A loop serine, lying just ahead of two consecutive arginines, marked this site on a beta-lactamase hydrolase domain-containing protein from Corallococcus. The binder set against it was a helical minibinder of 91 residues.

Target sequence: MATERIKLGERWTVELSQPTRERVEALAAEGFRSLVNLRTSEEVGQALSPDEEGAVARQHGLQYLHMPVPPSNLGTEAARKFDEAVARLPAPTLVHCASGRRAGLLTLTQVARAEGLSGDDAVARAERLGIELNDQAKSILRQYADGEGRR

Starting binder: NEDEGLSEEELEEKYRKIGEKISRELVNEYAEKYYKEYKSGKKNLQQIVAELQQKLIRQLRRKGQPGDDTDDEIPKLMLELLKEKFKKKSQ

Co-folded model of the target and the binder:
Amino acid sequence: MATERIKLGERWTVELSQPTRERVEALAAEGFRSLVNLRTSEEVGQALSPDEEGAVARQHGLQYLHMPVPPSNLGTEAARKFDEAVARLPAPTLVHCASGRRAGLLTLTQVARAEGLSGDDAVARAERLGIELNDQAKSILRQYADGEGRR
Amino acid sequence: NEDEGLSEEELEEKYRKIGEKISRELVNEYAEKYYKEYKSGKKNLQQIVAELQQKLIRQLRRKGQPGDDTDDEIPKLMLELLKEKFKKKSQ
Repeated sequence: MATERIKLGERWTVELSQPTRERVEALAAEGFRSLVNLRTSEEVGQALSPDEEGAVARQHGLQYLHMPVPPSNLGTEAARKFDEAVARLPAPTLVHCASGRRAGLLTLTQVARAEGLSGDDAVARAERLGIELNDQAKSILRQYADGEGRR
Repeated sequence: NEDEGLSEEELEEKYRKIGEKISRELVNEYAEKYYKEYKSGKKNLQQIVAELQQKLIRQLRRKGQPGDDTDDEIPKLMLELLKEKFKKKSQ
């Protein structure tokens, strides 16, 4: 009901919270094929550990990827690693972290590449969608979309 | 706008302090309810911190404040505050 998720094209949905066990159990019935968890195992306040979440997800027919990204490690290298890690996941894919900021940034780097958005257009897209980016995150998104993070 | 002229570090510190203040308020407000659920075995501390963190994130989002840019400090604070509250209630 409230904005708890943001859809980015057909492939991606960003969860603006961490999913509960019940949420994970329901994702396949909602049409999702993959779940990506960006939380580190050491983060406090996880009702399911990443390993437990993965077990639940797989039990319910989802492909599951745990790619831990500490917030202090966000950057174009994390975006490049995310690109590689998600390349073969079946769509639609739900991506989450704690609040959606890491998930929003990294997913938007992929949308920007896939759609050929300039850095400025990618930042404008984030603003329209309600994906909050601080100045450092905007710089990362621009750098990646404009090609400096591409190889 | 009062945020103009602040460095990114100053803004981060400001929002961290706002998050800490709200976190203390949330723990105080919900400690009794959560203690009952904790004591009965319905919820463990990680589940309770996860729920409180969600409440904080929603409050900050409504205010247009940046959320979770700090690593783990706020959930750790919530956990320590809950432990102290629950210890007192068990005495």

Every structure and every judgment of binding here was computed, not measured.

At the start, the binder's second helix laid Q46, Q47, V49 and A50 along the target's G45 to A47 loop. Further along, binder Q54 met target S17 and Q18, I57 rested on target S99, and R61 hydrogen-bonded to the backbone of target L16 and S99. Binder D68, in the following loop, paired with target R101, while P75 and L79 in the third helix covered target V44. Each design was built on and compared with the baseline, the best so far. All mutations were in the binder.

The first design combined A50→G and R61→K and scored below the baseline. Without its methyl group, position 50 only grazed target G45. Lysine kept the charge at 61 but lost the hydrogen bonds to the target backbone. Either loss could have mattered.

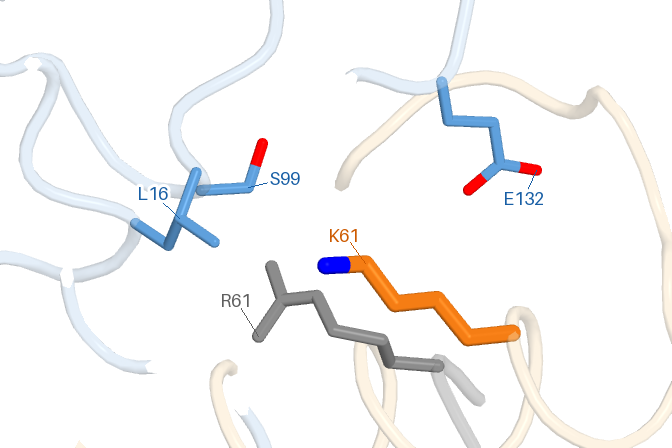
R61→K near target L16, S99 and E132, with the old side chain gray, the new one orange and target residues blue. Here and below, any dashes link polar atoms that lie close in one sampled model; some don't hold up in repeat predictions, and the text doesn't count them.

Q47→D with D72→N was predicted to diminish binding. The shorter aspartate nearly lost touch with target A47. Binder N72, in the loop, gained a contact with target E43, and binder R61 formed a salt bridge to target E4, but these additions apparently did not compensate.

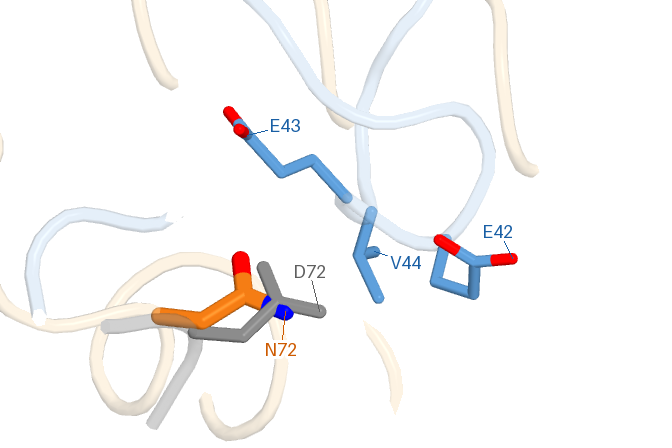
D72→N beside target E42, E43 and V44.

On its own, Q53→R was expected to reduce affinity. This second-helix glutamine had brushed several target residues, R39 among them. Arginine put a positive charge close to that of R39, making repulsion the likely cause.

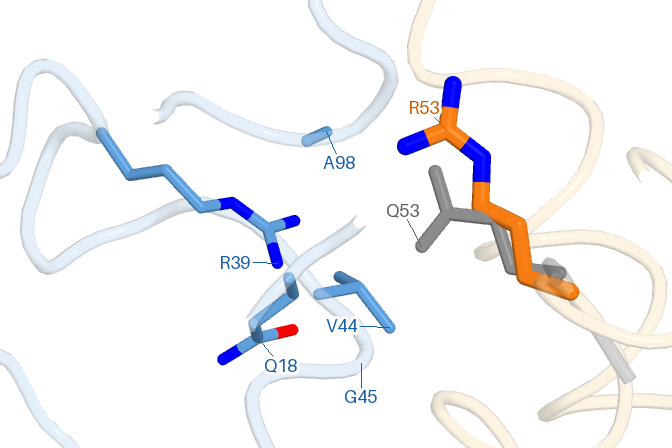
Q53→R among target Q18, R39, V44, G45 and A98.

The pair G67→S and I74→L was predicted to boost binding. In the loop, serine supplied a hydrogen bond to target E132, which glycine had scarcely reached. Position 74, in the third helix, had no lasting target contact before or after, though an effect within the binder remained possible. Both mutations entered the baseline.

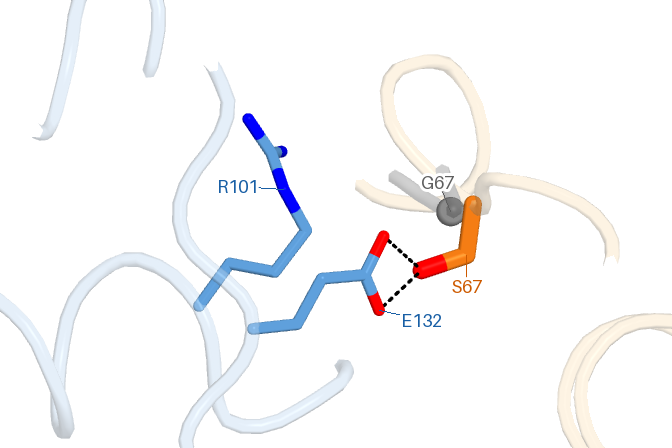
G67→S near target R101 and E132.

A design carrying Q47→R and R61→L scored far below the new baseline. Arginine at 47 still lay against target A47, but leucine at 61, with no side-chain donors, let go of target L16 and S99. The bond from binder S67 to target E132 also vanished. The contacts pointed toward position 61 without isolating it.

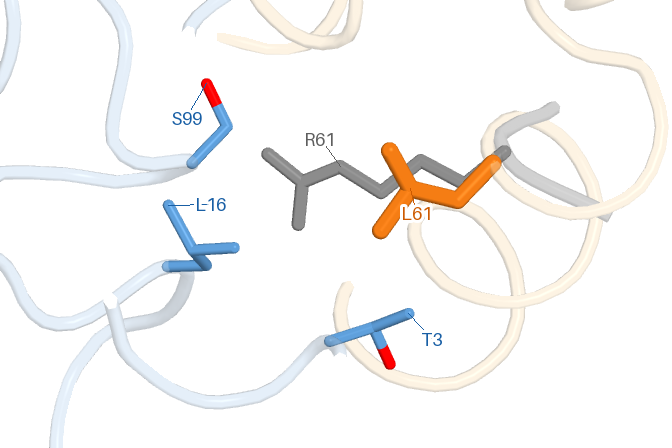
R61→L with target T3, L16 and S99.

Together, A50→I and D72→E were expected to reduce affinity sharply. Isoleucine spread across target G45, Q46 and A47, and glutamate reached target P71. Meanwhile binder Q46, Q47 and Q54 each lost an interaction. A branched side chain at 50 may have wedged its neighbours away, a reminder that one residue can gain contacts at the expense of others.

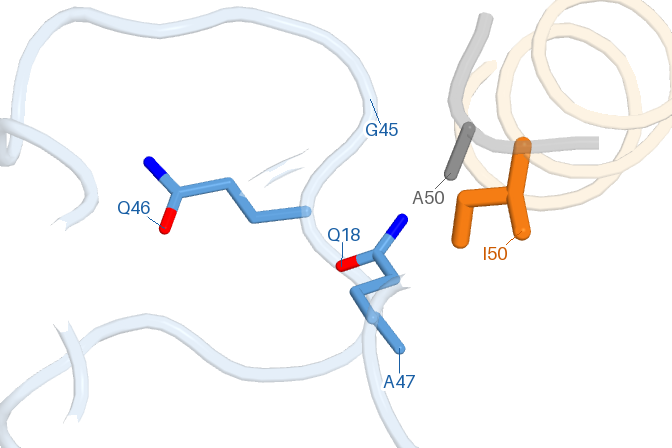
A50→I against target Q18, G45, Q46 and A47.

I57→M plus P75→L was predicted to diminish binding greatly. Methionine only skimmed target S99, where isoleucine had sat snugly, while leucine kept proline's contact with target V44. The binder shifted, finding new hydrogen bonds but losing the one from its R61 to target S99. Either change in shape might have moved it.

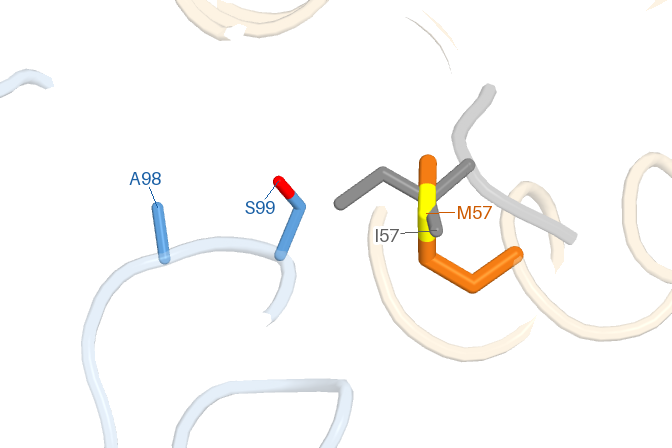
I57→M beside target A98 and S99.

With A50→L and P75→M, the design scored far below the baseline. The original residues had rested on target G45 and V44, respectively, but the mutant could not be placed reliably, leaving no new contacts to interpret. Crowding against that target loop was plausible, since both side chains had grown.

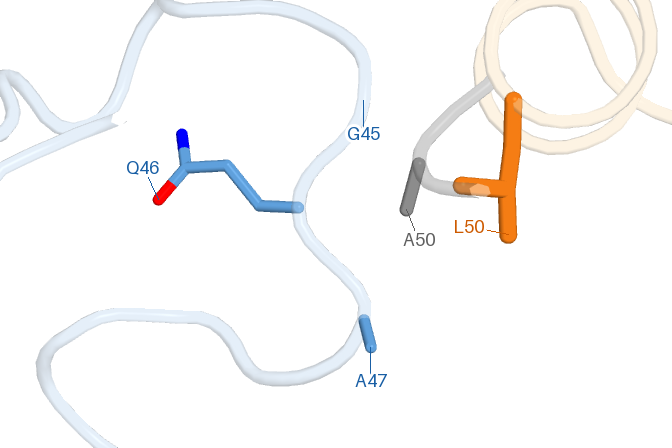
A50→L with target G45, Q46 and A47.

The single mutation T70→V was expected to enhance affinity. Swapping a hydroxyl for a methyl left this loop residue at the fringe of target S99, and now of R101 too. The benefit was probably indirect: binder R61 settled against target E132, and binder S67 traded its bond to E132 for a backbone hydrogen bond to target R101. Valine was carried forward.

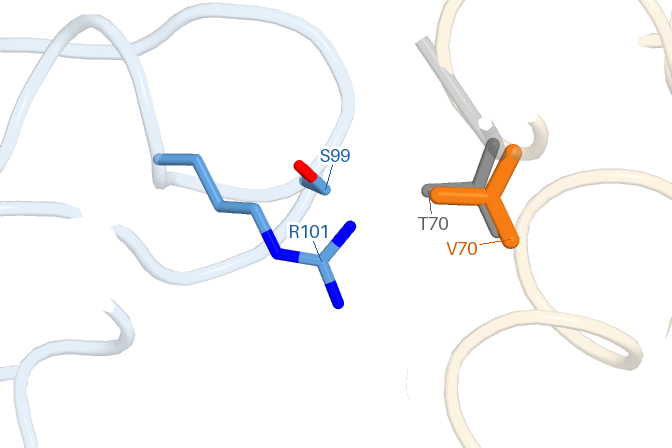
T70→V near target S99 and R101.

Next, Q47→V and R61→M scored below that baseline. Valine preserved the contact with target A47. Methionine, long but uncharged, replaced neither arginine's hydrogen bonds to the target backbone nor its salt bridge with target E132, suggesting that length alone was insufficient at 61.

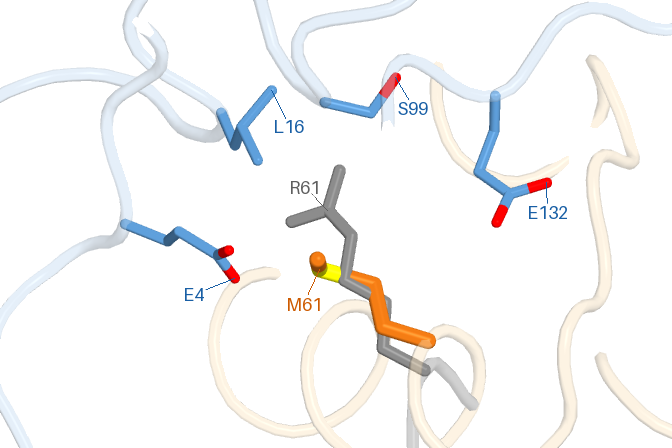
R61→M with target E4, L16, S99 and E132.

Combining R61→K with D71→S was predicted to diminish binding steeply. Lysine again made only glancing contacts, perhaps because a single amino group cannot span several acceptors as arginine's guanidinium can. Serine at 71 dropped the aspartate's hydrogen bond to target S99. The binder moved, and its loop also lost bonds to target R101 and N134.

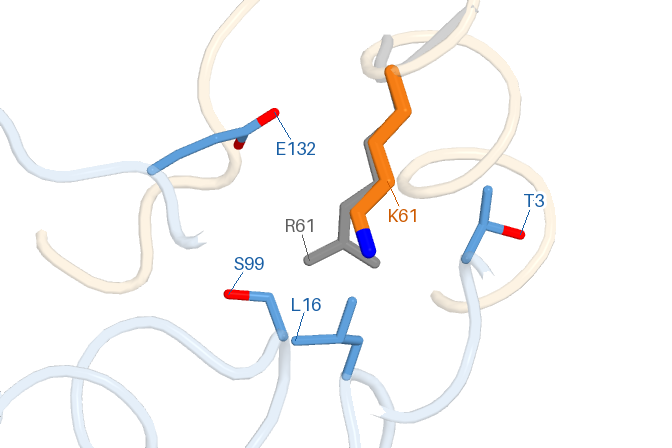
R61→K with target T3, L16, S99 and E132.

Q46→S alongside D71→L was expected to reduce affinity substantially. Serine still bonded to the target backbone, at Q46 instead of G45. Leucine lay against target S99 but could not hydrogen-bond as aspartate had, and binder S67 lost its link to target R101. Nonpolar contact seemed a poor substitute at 71, although the serine may have contributed.

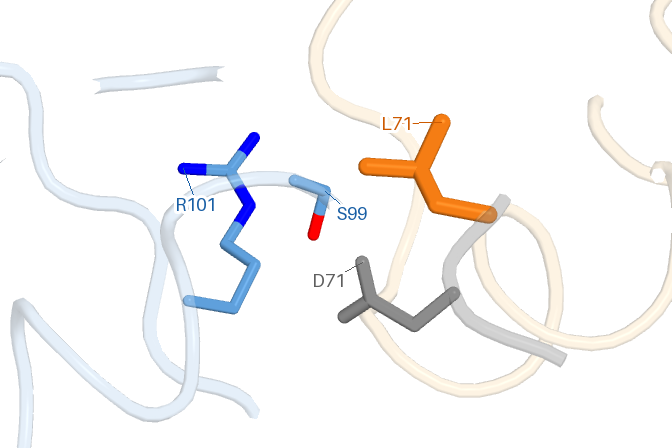
D71→L near target S99 and R101, with the old binder laid onto the new pose.

The design with D69→S and K83→E scored above the baseline. Neither position, one in the loop and one in the third helix, held a steady target contact in either form. Elsewhere, binder A50, D71 and P75 gained contacts with target A47, P71 and V44, respectively, while several others disappeared. The contacts offered no clear explanation. Both mutations were kept.

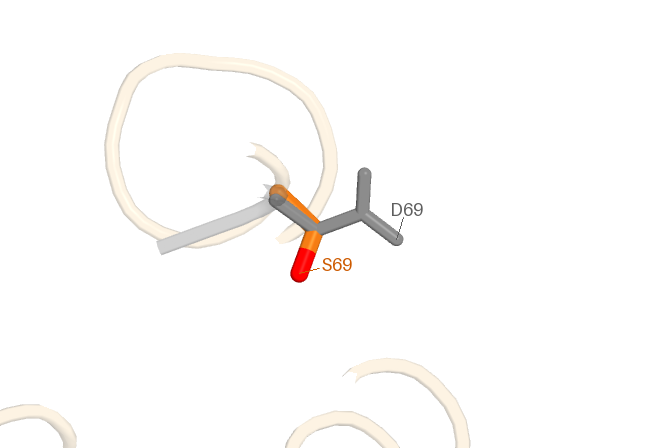
D69→S, with no target residue close enough to be drawn.

In the first helix, E8→N scored about level with the baseline. Asparagine removed a negative charge near target D135, bonded to that residue's backbone and touched target N134. The tidier chemistry brought no evident gain, and the mutation was not retained.

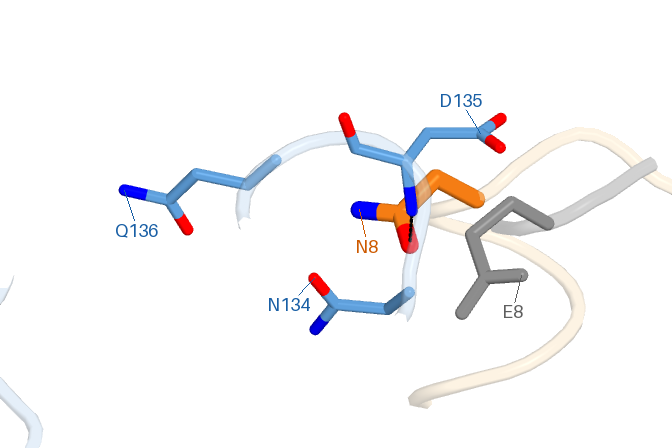
E8→N beside target N134, D135 and Q136.

Tested alone, D71→S was predicted to diminish binding severely. In this baseline the aspartate leaned on target P71 and formed a salt bridge with target R102, and serine did neither. This isolated the importance of position 71. A carboxylate can both accept hydrogen bonds and pair with arginine, which may explain why every design with a neutral replacement fared poorly.

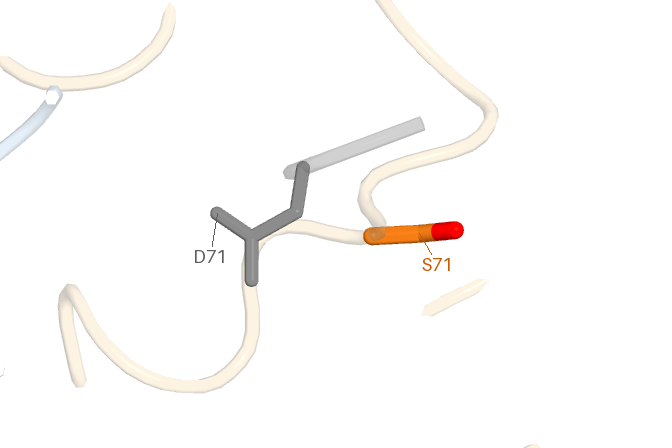
D71→S, with the old binder laid onto the new pose and no target residue near enough to be drawn.

E8→I with V49→A was expected to reduce affinity. Isoleucine hardly met target D135, and the smaller alanine gave up most of valine's packing against target V44 and G45. Since position 8 had tolerated asparagine, the lost packing at 49 was the likelier cause, though unproven.

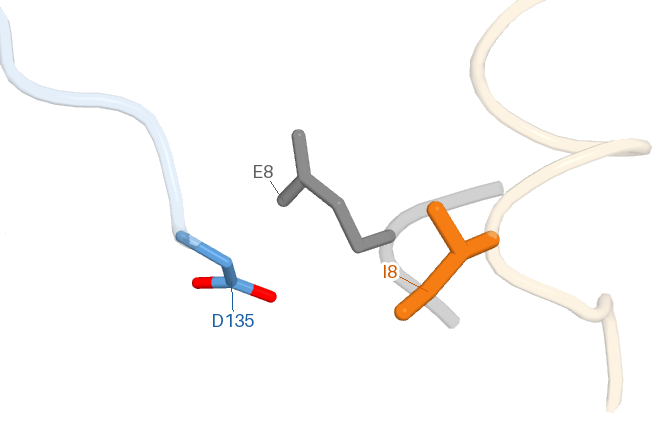
E8→I near target D135, with the old binder laid onto the new pose.

A design bearing R58→K and R61→G scored below the baseline. Position 58 had no stable target contact with either side chain. Glycine at 61 surrendered the bonds to target L16, S99 and E132, and may also have loosened the helix. Binder R62 and Q65 came to rest on target E132, apparently without making up the difference.

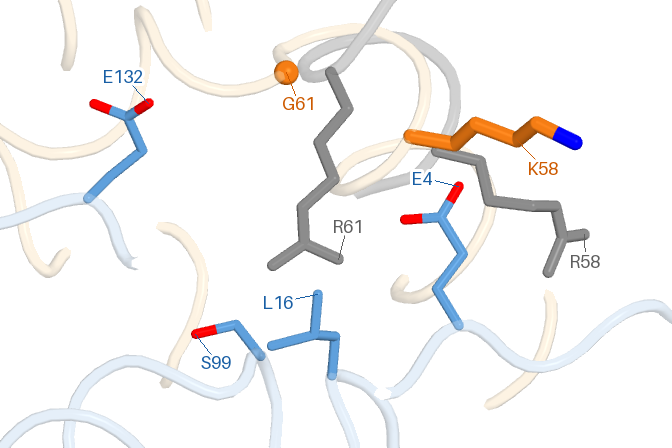
R61→G and R58→K with target E4, L16, S99 and E132.

I57→L was predicted to leave binding about unchanged. Leucine covered target S99 as its isomer had, while contacts elsewhere were both gained and lost. The position of the branch seemed to matter little, and the baseline kept isoleucine.

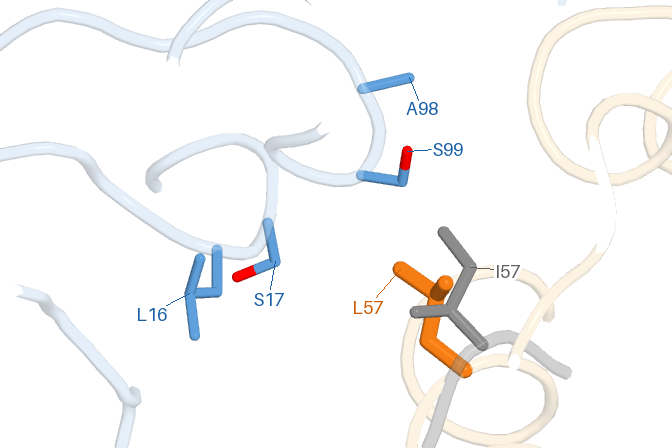
I57→L among target L16, S17, A98 and S99.

The best design overall carried G67→S, D69→S, T70→V, I74→L and K83→E. It scored far above the starting binder, with a confidently predicted interface and an unmutated second helix.

Final binder: NEDEGLSEEELEEKYRKIGEKISRELVNEYAEKYYKEYKSGKKNLQQIVAELQQKLIRQLRRKGQPSDSVDDELPKLMLELLEEKFKKKSQ

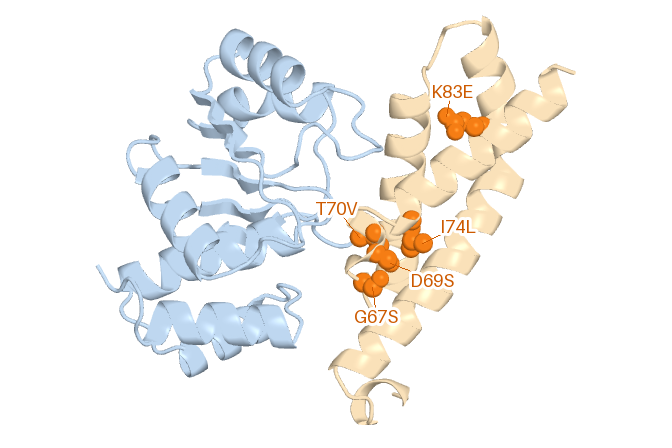
The final complex, with the target pale blue, the binder pale orange and side chains that differ from the start as orange spheres.

Taken together, the predictions favored a binder fitted closely to the target's V44 to A47 loop, with a small alanine at 50, valine at 49, and P75 and L79 as nonpolar cover. Binder glutamines at 46, 53 and 54 supplied hydrogen bonds, and either isoleucine or leucine suited position 57. Two charged binder residues stood out: D71, facing target R102, and R61, joining the target backbone to E132, although R61 was never mutated alone. Binder E12 and D68 added acidic partners for target R101. The predictions disfavored a positive charge at 53 and a neutral residue at 71. On the less certain evidence of paired mutations, they also argued against bulk at 50 or 75, trimming 49 or 50, and giving up the arginine at 61.